# An antibody Fv against an anti-sigma factor antagonist

The target was an anti-sigma factor antagonist from a Rhodospirillales bacterium, possibly a single domain of it: MDLPSETTGDIVIISPAGRIDHNSAEVFTDAIVSHVDNCAESNQKAIIDMSGVTYMSSVGLRALMIAAKRSKELDVQIVVAGMQPEMKEIFEISRFHLIFDTYASVFDATTELSQ

The starting Fv was: VH: QVQLPESGPRLVKPSETLSLTCSVSGELDPEAINLWTWIRQHPGKGLEWIGNIAPDVGAKYSPSLKTRLTISIDTSKNQFYLRLNSATAADTAVYYCARYQLLIWLEIDFFNAIDVWGQGTTVTVSS VL: DIVMTQSPLSLPVTPGEPASISCRSSQSLQTSNGRNLLDWYLQKPGQSPQLLIYLASNRFSGVPDRFSGSGSGTYFTLKISRVEAEDVGVYYCMQSLQLPLTFGQGTKVEIK

Structure prediction before any mutation:
């Protein structure tokens, strides 16, 4: 799974898509951690644009925790944006909305991180 | 059984830093995410969430206290900490540490709640 | 911030009789799939709070079945079918839909 990204100023927007489950979680984990490492080298902040993600299993949620741990180690700010209704439910039930900074849109997240 | 005793000074002078320690004892589920939480209770009043820390992610703070508040953790000592700078009389309260336990099994969402509380420690901010 | 409002604030009860406590939120606590992120706690005299009910209606382990929770959206109820002397204390609702986590003011249940 490739994670397309775009850069706007010091912000990198990482855009996973589809389902993140047992079949894709390891590749997803490796890819998102690589983006965090690159953000650290370039002194950038990261937005995970979830608008293309239709489902995430518990293994996918663990991948987000791994990415968060790496971002903390490297002092990279990472936020989540644009969740579809099914993903928002997964975050709310898991209480991941109490752990991560979440935004309704990439635009809102970009605005907040540009301050 | 998990226990969360609080410790620290019971009397703090105004403008000084209120500092508390919560010691975590007992067996922890390695598959659970624990939000290590501070909650306070003012004299004769209800409960106020102060903030929490997830060890691998970081801290979240009550907006009303955010500018004065630091929550940190030392996993090698099984302790987490509260620092509240520039204390005033309004910070006089009983302070609780607590565990907000998260299970990330979407099929089995039975316990995403605060399931363990410390005994509480009274802190008075006074001259 | 989500404001949690409890009623009544004081509830004198006779042992053996039912009791009911309400909790209202300033906005819906319901997820898109209908789950309510509302918990109930009891603080007995001289003790720390303890969990009673999570997700509006699920009893925590070891909580007697005389306690029940119900409600959805913005209005929730905790009921004690037959109050016992050990049920005295202050009852709090709490929401976990958004930060900051917020509690109701508490309802003090006393034997009259």
């Amino acid at each position: 799974m490739d994670l397309p990204s775009e850069t706007t100023g010091d912000i990198v927007i990482i855009s996973p898509a589809g389902r993140i489950d047992h079949n894709s979680a390891e590749v997803f984990t490796d890819a998102i951690v690589s983006h965090v490492d690159n953000c650290a080298e370039s002194n950038q902040k990261a937005i995970i644009d979830m608008s293309g993600v239709t489902y995430m299993s518990s293994v996918g949620l663990r991948a987000l925790m791994i990415a968060a741990k790496r971002s903390k180690e490297l002092d990279v700010q990472i936020v989540v944006a644009g969740m579809q209704p099914e993903m928002k439910e997964i975050f709310e039930i898991s209480r991941f909305h109490l752990i991560f900074d979440t935004y309704a849109s990439v635009f809102d997240a970009t605005t907040e991180l540009s301050q | 059984q998990v226990q969360l005793p609080e410790s620290g000074p019971r009397l703090v002078k105004p403008s000084e830093t209120l500092s508390l320690t919560c010691s975590v004892s007992g067996e922890l589920d390695p598959e659970a995410i624990n939000l290590w939480t501070w909650i306070r209770q003012h004299p004769g009043k209800g409960l106020e969430w102060i903030g929490n820390i997830a060890p691998d992610v970081g801290a979240k703070y009550s907006p009303s206290l955010k500018t004065r508040l630091t929550i940190s953790i030392d996993t090698s000592k099984n302790q987490f900490y509260l620092r509240l700078n520039s204390a005033t009389a309004a910070d006089t309260a009983v302070y609780y540490c607590a565990r907000y336990q998260l299970l990330i099994w979407l099929e089995i969402d039975f316990f995403n709640a605060i399931d363990v509380w410390g005994q509480g420690t009274t802190v008075t901010v006074s001259s | 911030d989500i404001v949690m409002t409890q009623s009544p604030l004081s509830l004198p009860v006779t042992p053996g009789e039912p009791a009911s406590i309400s909790c209202r939120s300033s906005q819906s606590l319901q997820t898109s799939n209908g789950r309510n992120l509302l918990d109930w706690y009891l603080q007995k005299p001289g003790q720390s709070p303890q969990l009673l009910i999570y997700l509006a209606s699920n009893r925590f382990s070891g909580v007697p079945d005389r306690f029940s929770g119900s409600g959805s959206g913005t209005y929730f109820t905790l009921k004690i079918s037959r109050v016992e002397a050990e049920d005295v204390g202050v009852y709090y609702c709490m929401q976990s839909l958004q930060l900051p986590l917020t509690f109701g003011q508490g309802t003090k249940v006393e034997i009259k």

The site combined a hydrophobic patch (Met65, Phe96, Leu98, Ile99) with charged neighbors, including Arg62, Lys69, Glu89, Arg95 and Asp101. VH covered most of the patch, while VL lay along Glu89, Glu92 and His97.

Nothing here was made or assayed; all structures and binding effects are predictions. Numbering is sequential along each chain, and residues without a VH or VL label belong to the target. Each trial mutated the baseline, the best design up to that point.

## The charged rim

Trial 1 made VH D56G in CDR-H2, where the aspartate had rested against Lys69 and shared a backbone hydrogen bond with it. The modelled interface deteriorated sharply, and the Fv could no longer be placed reliably. Glycine may have loosened the loop while also removing a negative charge beside the lysine.

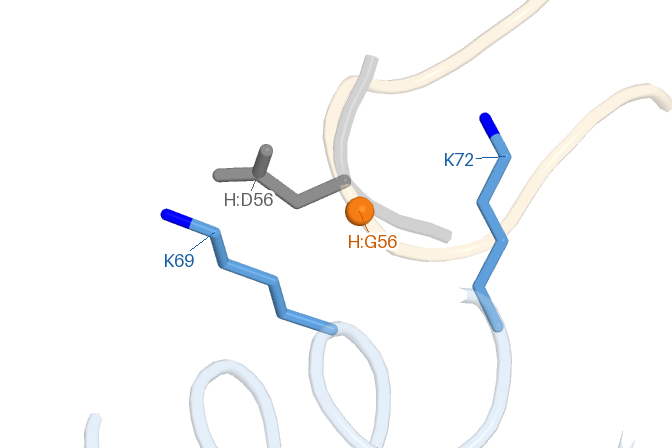
VH D56G near Lys69 and Lys72, overlaid on the earlier pose, with the old side chain gray, the new one orange and target residues blue. Each close-up shows one of several predicted models, with close polar atoms joined by dashes; a bond that most other predictions lack is treated as absent in the text.

Trial 2 tried VL N33R in CDR-L1. The asparagine had leaned on Glu89 and hydrogen-bonded to it through its backbone. Predicted affinity was higher, and this became the baseline. Arginine kept those contacts and added a salt bridge to Glu86, so its reach and positive charge probably suited this acidic stretch.

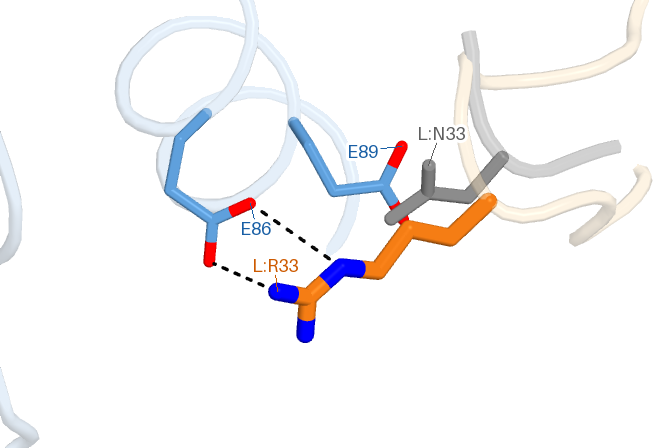
VL N33R with Glu86 and Glu89.

## The patch around Met65 and Ile99

In trial 3, VH L35R replaced a CDR-H1 leucine that sat against Ile99. The swap was predicted to be harmless but no help, and it was not kept. Arginine hydrogen-bonded to the Ser94 backbone and the Fv settled differently, gaining contacts around Ser58 and Arg62 but losing the salt bridge from VH Lys60 to Asp101. Gains and losses apparently canceled.

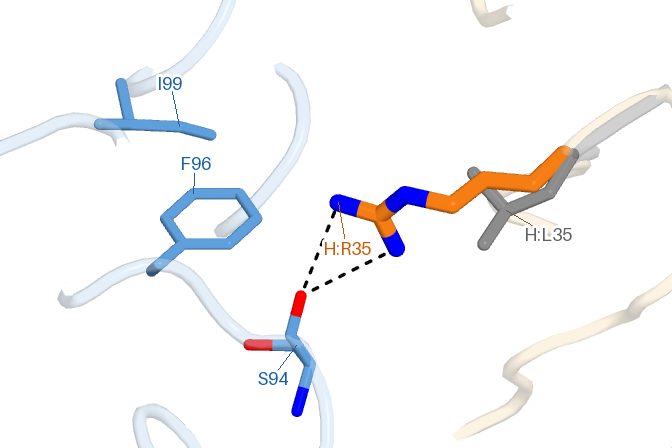
VH L35R with Ser94, Phe96 and Ile99, the old binder overlaid on the new pose.

Trial 4 combined VH P55D+V57I in CDR-H2. The proline had grazed Lys72, and the valine had nestled among Met65, Ala68 and Ile99. The pair was much less likely to bind, by the model. Aspartate found no lasting partner, isoleucine held only Met65, and the repositioned Fv lost the Asp101 salt bridge. Either the missing proline rigidity or the extra bulk could have unseated the loop.

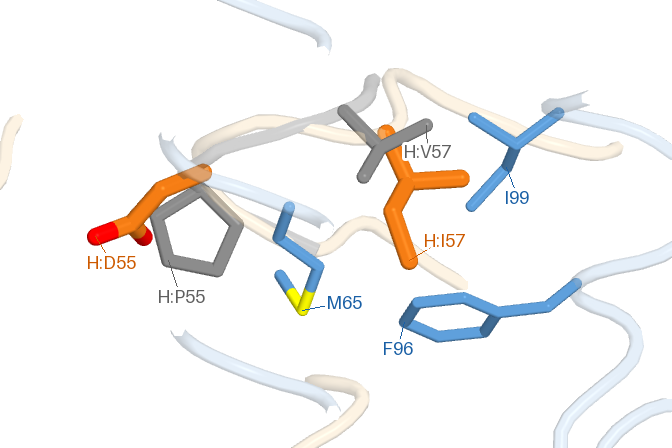
VH P55D+V57I with Met65, Phe96 and Ile99, the old binder overlaid on the new pose.

Trial 5, VH V57W+N112D, changed that same valine along with a CDR-H3 asparagine that had hydrogen-bonded to the Ile93 backbone and to Arg95. Predicted affinity was lower. Tryptophan reached Met65, Phe96 and Ile99, but the Fv moved, and VH Ile33 and VH Leu35 lost their contacts with Phe96 and Ile99. Aspartate merely touched Ile93. The large ring may have displaced its neighbors, though the lost hydrogen bonds could matter as much.

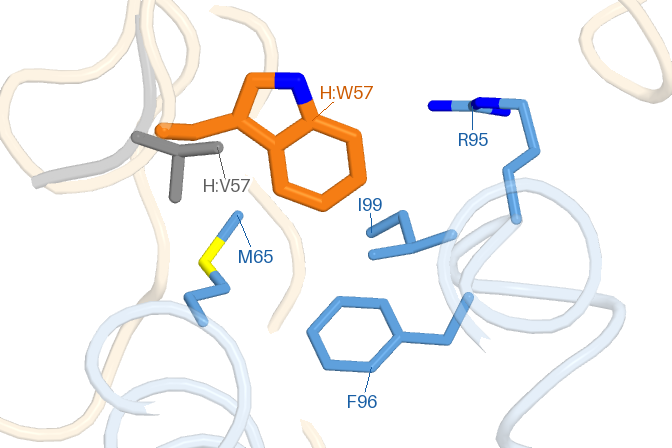
VH V57W with Met65, Arg95, Phe96 and Ile99, the old binder overlaid on the new pose.

Trial 6 returned to the leucine against Ile99 with VH L35I. This was predicted to diminish binding. Isoleucine still met Ile99, but VH Leu102 no longer did. Unlike leucine or arginine, isoleucine branches next to the backbone, which may have disturbed the nearby packing.

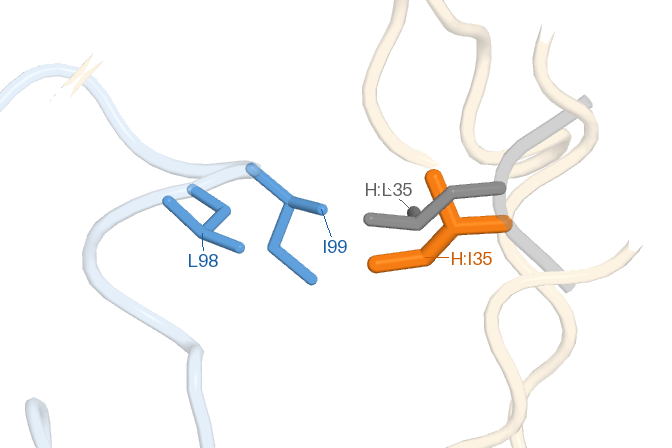
VH L35I with Leu98 and Ile99.

## CDR-L1 and CDR-H3 around Ile93

Trial 7, VL R33N+L37V, reverted the arginine that bridged to Glu86 and shortened a CDR-L1 leucine that had lain against Glu92. The model found the pair very harmful. Asparagine now touched Ile93 instead of the glutamates, and valine met Arg95, while VH Tyr100 and VH Asn112 lost hydrogen bonds to Arg95. The damage plausibly came from both the missing salt bridge and the disruption around Arg95.

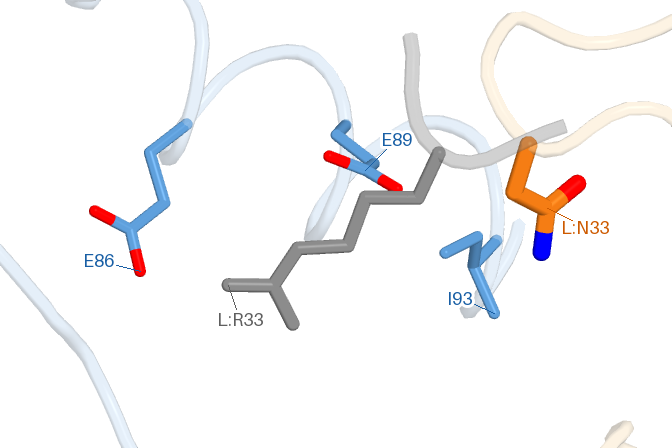
VL R33N with Glu86, Glu89 and Ile93.

Trial 8 made VH I104L+F110G in CDR-H3, where the isoleucine had contacted Phe96 and the phenylalanine Ile93. The modelled interface improved, and both mutations entered the baseline. Leucine spanned Leu61, Arg62 and Phe96, glycine made no persistent contact, and VH Glu31 gained a backbone hydrogen bond to Arg62. Leucine may have fitted better, or glycine may have let the loop settle; neither was tried alone.

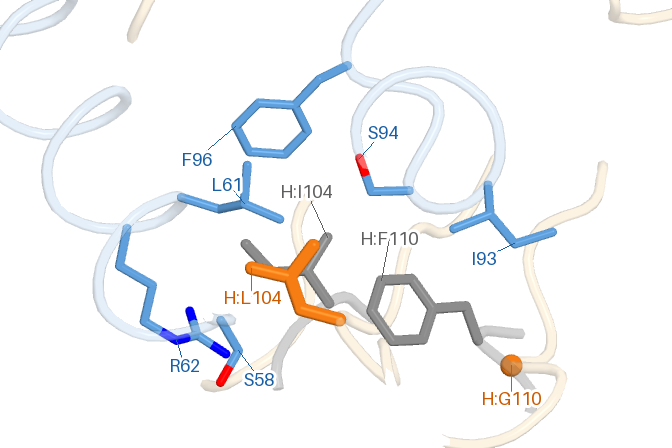
VH I104L+F110G with Leu61, Arg62, Ile93 and Phe96.

Trial 9 stayed in CDR-H3 with VH L102F+N112L. The leucine had pressed against Arg95 and Ile99, and the asparagine had hydrogen-bonded to Ile93 and Arg95. Predicted affinity was far lower, with no dependable binding arrangement. Phenylalanine may have crowded Arg95, and a leucine side chain cannot hydrogen-bond as asparagine does.

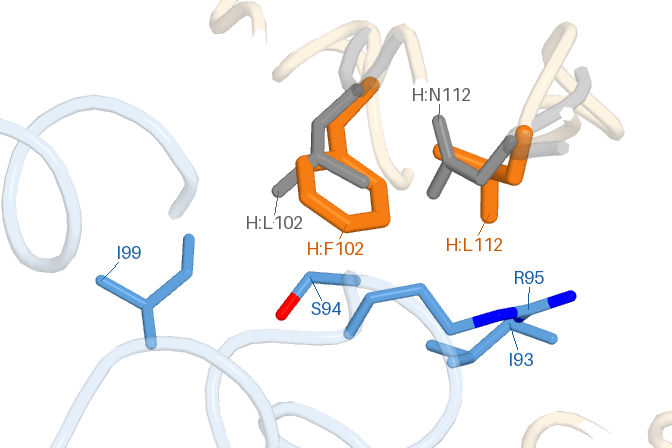
VH L102F+N112L with Ile93, Ser94, Arg95 and Ile99.

Trial 10 paired VH L106I with VL S96R. The CDR-H3 leucine had tucked against Ser57, Leu61 and Ile90, and the CDR-L3 serine had made a backbone hydrogen bond to His97. Together they were predicted to diminish binding severely, leaving the docking uncertain. A bulky positive residue near Arg95 is one possible cause, and the altered branching at VH 106 is another.

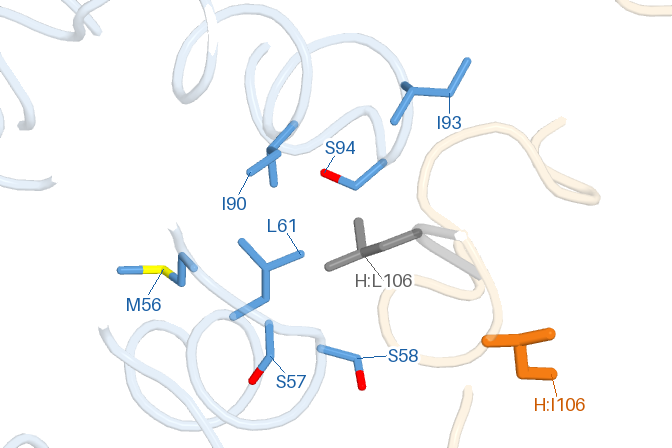
VH L106I with Ser57, Leu61 and Ile90, overlaid on the earlier pose.

Trial 11, VH F111P, replaced a CDR-H3 phenylalanine that had no regular contact with the target. It was predicted to boost binding and was carried forward. Proline stayed clear of the target too. Elsewhere, VH Lys60 gained contact with Ile99 and VH Leu106 with Ile93, while hydrogen bonds to the Ile93 and Pro85 backbones disappeared. These trades do not clearly explain the gain, but proline may have stiffened the loop in a useful shape.

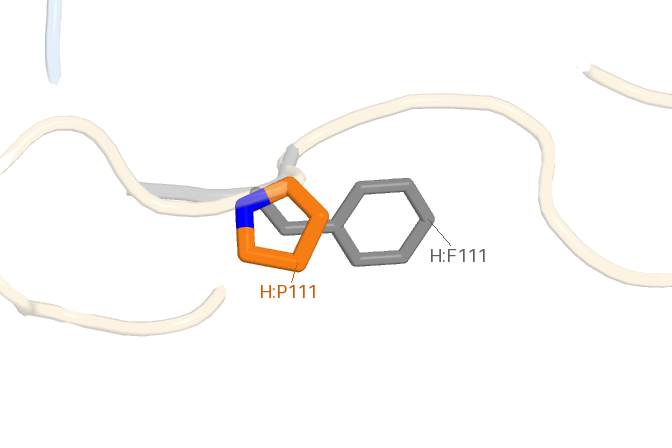
VH F111P, with no target residue near enough to be drawn.

## The surface from Glu92 to Leu98

In trial 12, VL L101A trimmed a CDR-L3 leucine that had touched Leu98. Predicted affinity fell steeply. Alanine did not reach the target, and a new contact from VH Leu35 to Leu98 evidently did not compensate. The shorter side chain probably left a gap in the hydrophobic packing.

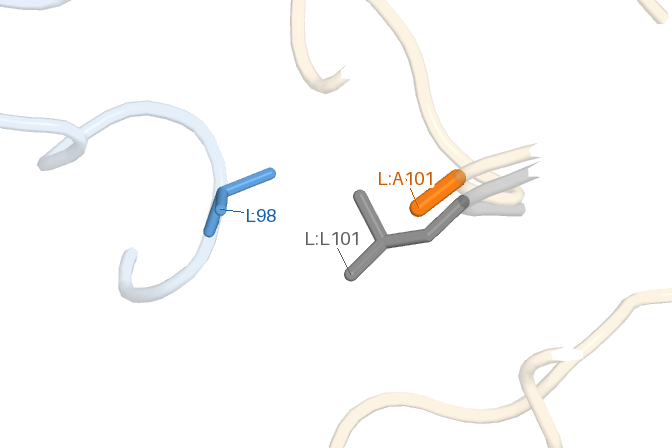
VL L101A with Leu98.

Trial 13 was VL L37T+S96Y. The leucine now only brushed Glu92, Arg95 and His97, and the serine still hydrogen-bonded to His97. By the model, this design was far less likely to bind. Threonine lost touch with the target. Tyrosine kept the His97 bond and added packing and a hydrogen bond with Arg95, but VH Leu106 came away from Ser57, Ser58 and Leu61. That loss may have outweighed the local gain.

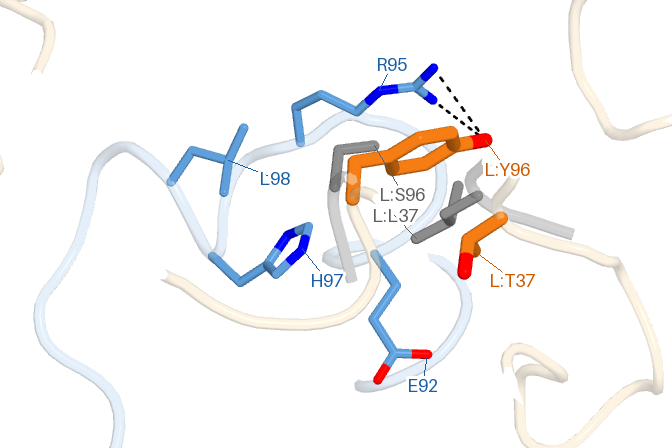
VL L37T+S96Y with Glu92, Arg95, His97 and Leu98.

Trial 14 changed the same lightly engaged leucine alone, with VL L37Y. The modelled interface deteriorated. Tyrosine lay against Glu92 and Arg95 and hydrogen-bonded to the Ile93 backbone, yet VL Thr31 and VL Ser32 lost contacts with Glu89, and VH Leu106 left Ile93. Since designs with smaller residues here also fared poorly, leucine may have been a well-sized spacer.

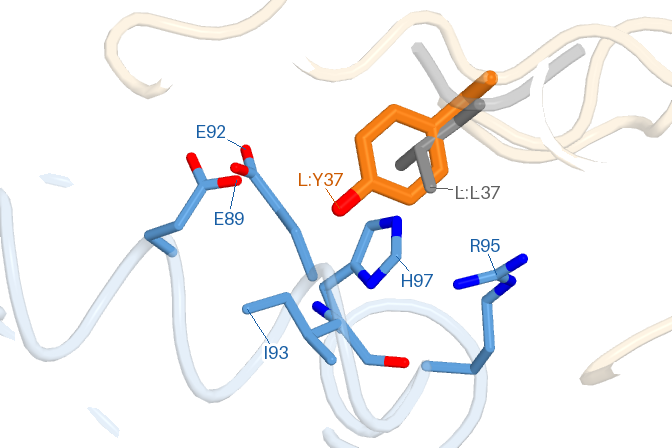
VL L37Y with Glu89, Glu92, Ile93, Arg95 and His97.

Trial 15 made VH K60P+L104W. The CDR-H2 lysine had touched Ile99 and bridged to Asp101, and the leucine had covered Leu61, Arg62 and Phe96. The combination was predicted to be highly harmful. The Fv reoriented, with proline against Leu98 and tryptophan only skimming Ser58 and Ser94, and CDR-H1 lost contacts with Phe96 and Ile99. Proline could not form the salt bridge, and tryptophan was probably too large for the leucine's niche.

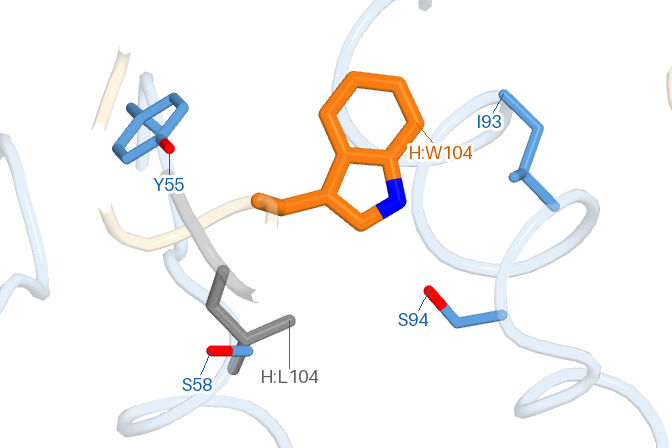
VH L104W with Ser58, Ile93 and Ser94, the old binder overlaid on the new pose.

## The whole interface

The best design came from trial 11 and carried VH I104L+F110G+F111P and VL N33R. It was confidently modelled and predicted to be much more likely to bind than the starting Fv: VH: QVQLPESGPRLVKPSETLSLTCSVSGELDPEAINLWTWIRQHPGKGLEWIGNIAPDVGAKYSPSLKTRLTISIDTSKNQFYLRLNSATAADTAVYYCARYQLLLWLEIDGPNAIDVWGQGTTVTVSS VL: DIVMTQSPLSLPVTPGEPASISCRSSQSLQTSRGRNLLDWYLQKPGQSPQLLIYLASNRFSGVPDRFSGSGSGTYFTLKISRVEAEDVGVYYCMQSLQLPLTFGQGTKVEIK

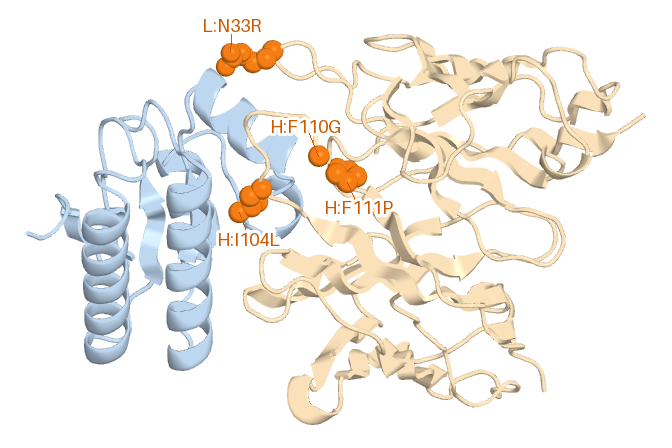
The final complex, with the target pale blue, the binder pale orange and the mutated side chains as orange spheres.

The predictions favor medium-sized aliphatic side chains over this target's hydrophobic surface: VH Leu35 at Ile99, VH Val57 at Met65, VH Leu104 and VH Leu106 around Leu61, and VL Leu101 at Leu98. Around the rim they favor complementary charges, with VL Arg33 facing Glu86, VH Asp56 beside Lys69, and the retained VH Glu31 and VH Lys60 bridging to Arg62 and Asp101. Arg95 appears best held by VH Tyr100, VH Leu102 and VH Asn112, with VL Leu37 and a small VL Ser96 nearby. In CDR-H3, the model preferred glycine and proline at VH 110 and 111, although neither gripped the target and the glycine was never assessed alone.

The predictions argue against glycine at VH 56, isoleucine at VH 35 and a shortened VL 101. They also discourage new aromatic rings at contact positions, though most were tried alongside another mutation: contacts won by a larger side chain repeatedly came with losses elsewhere.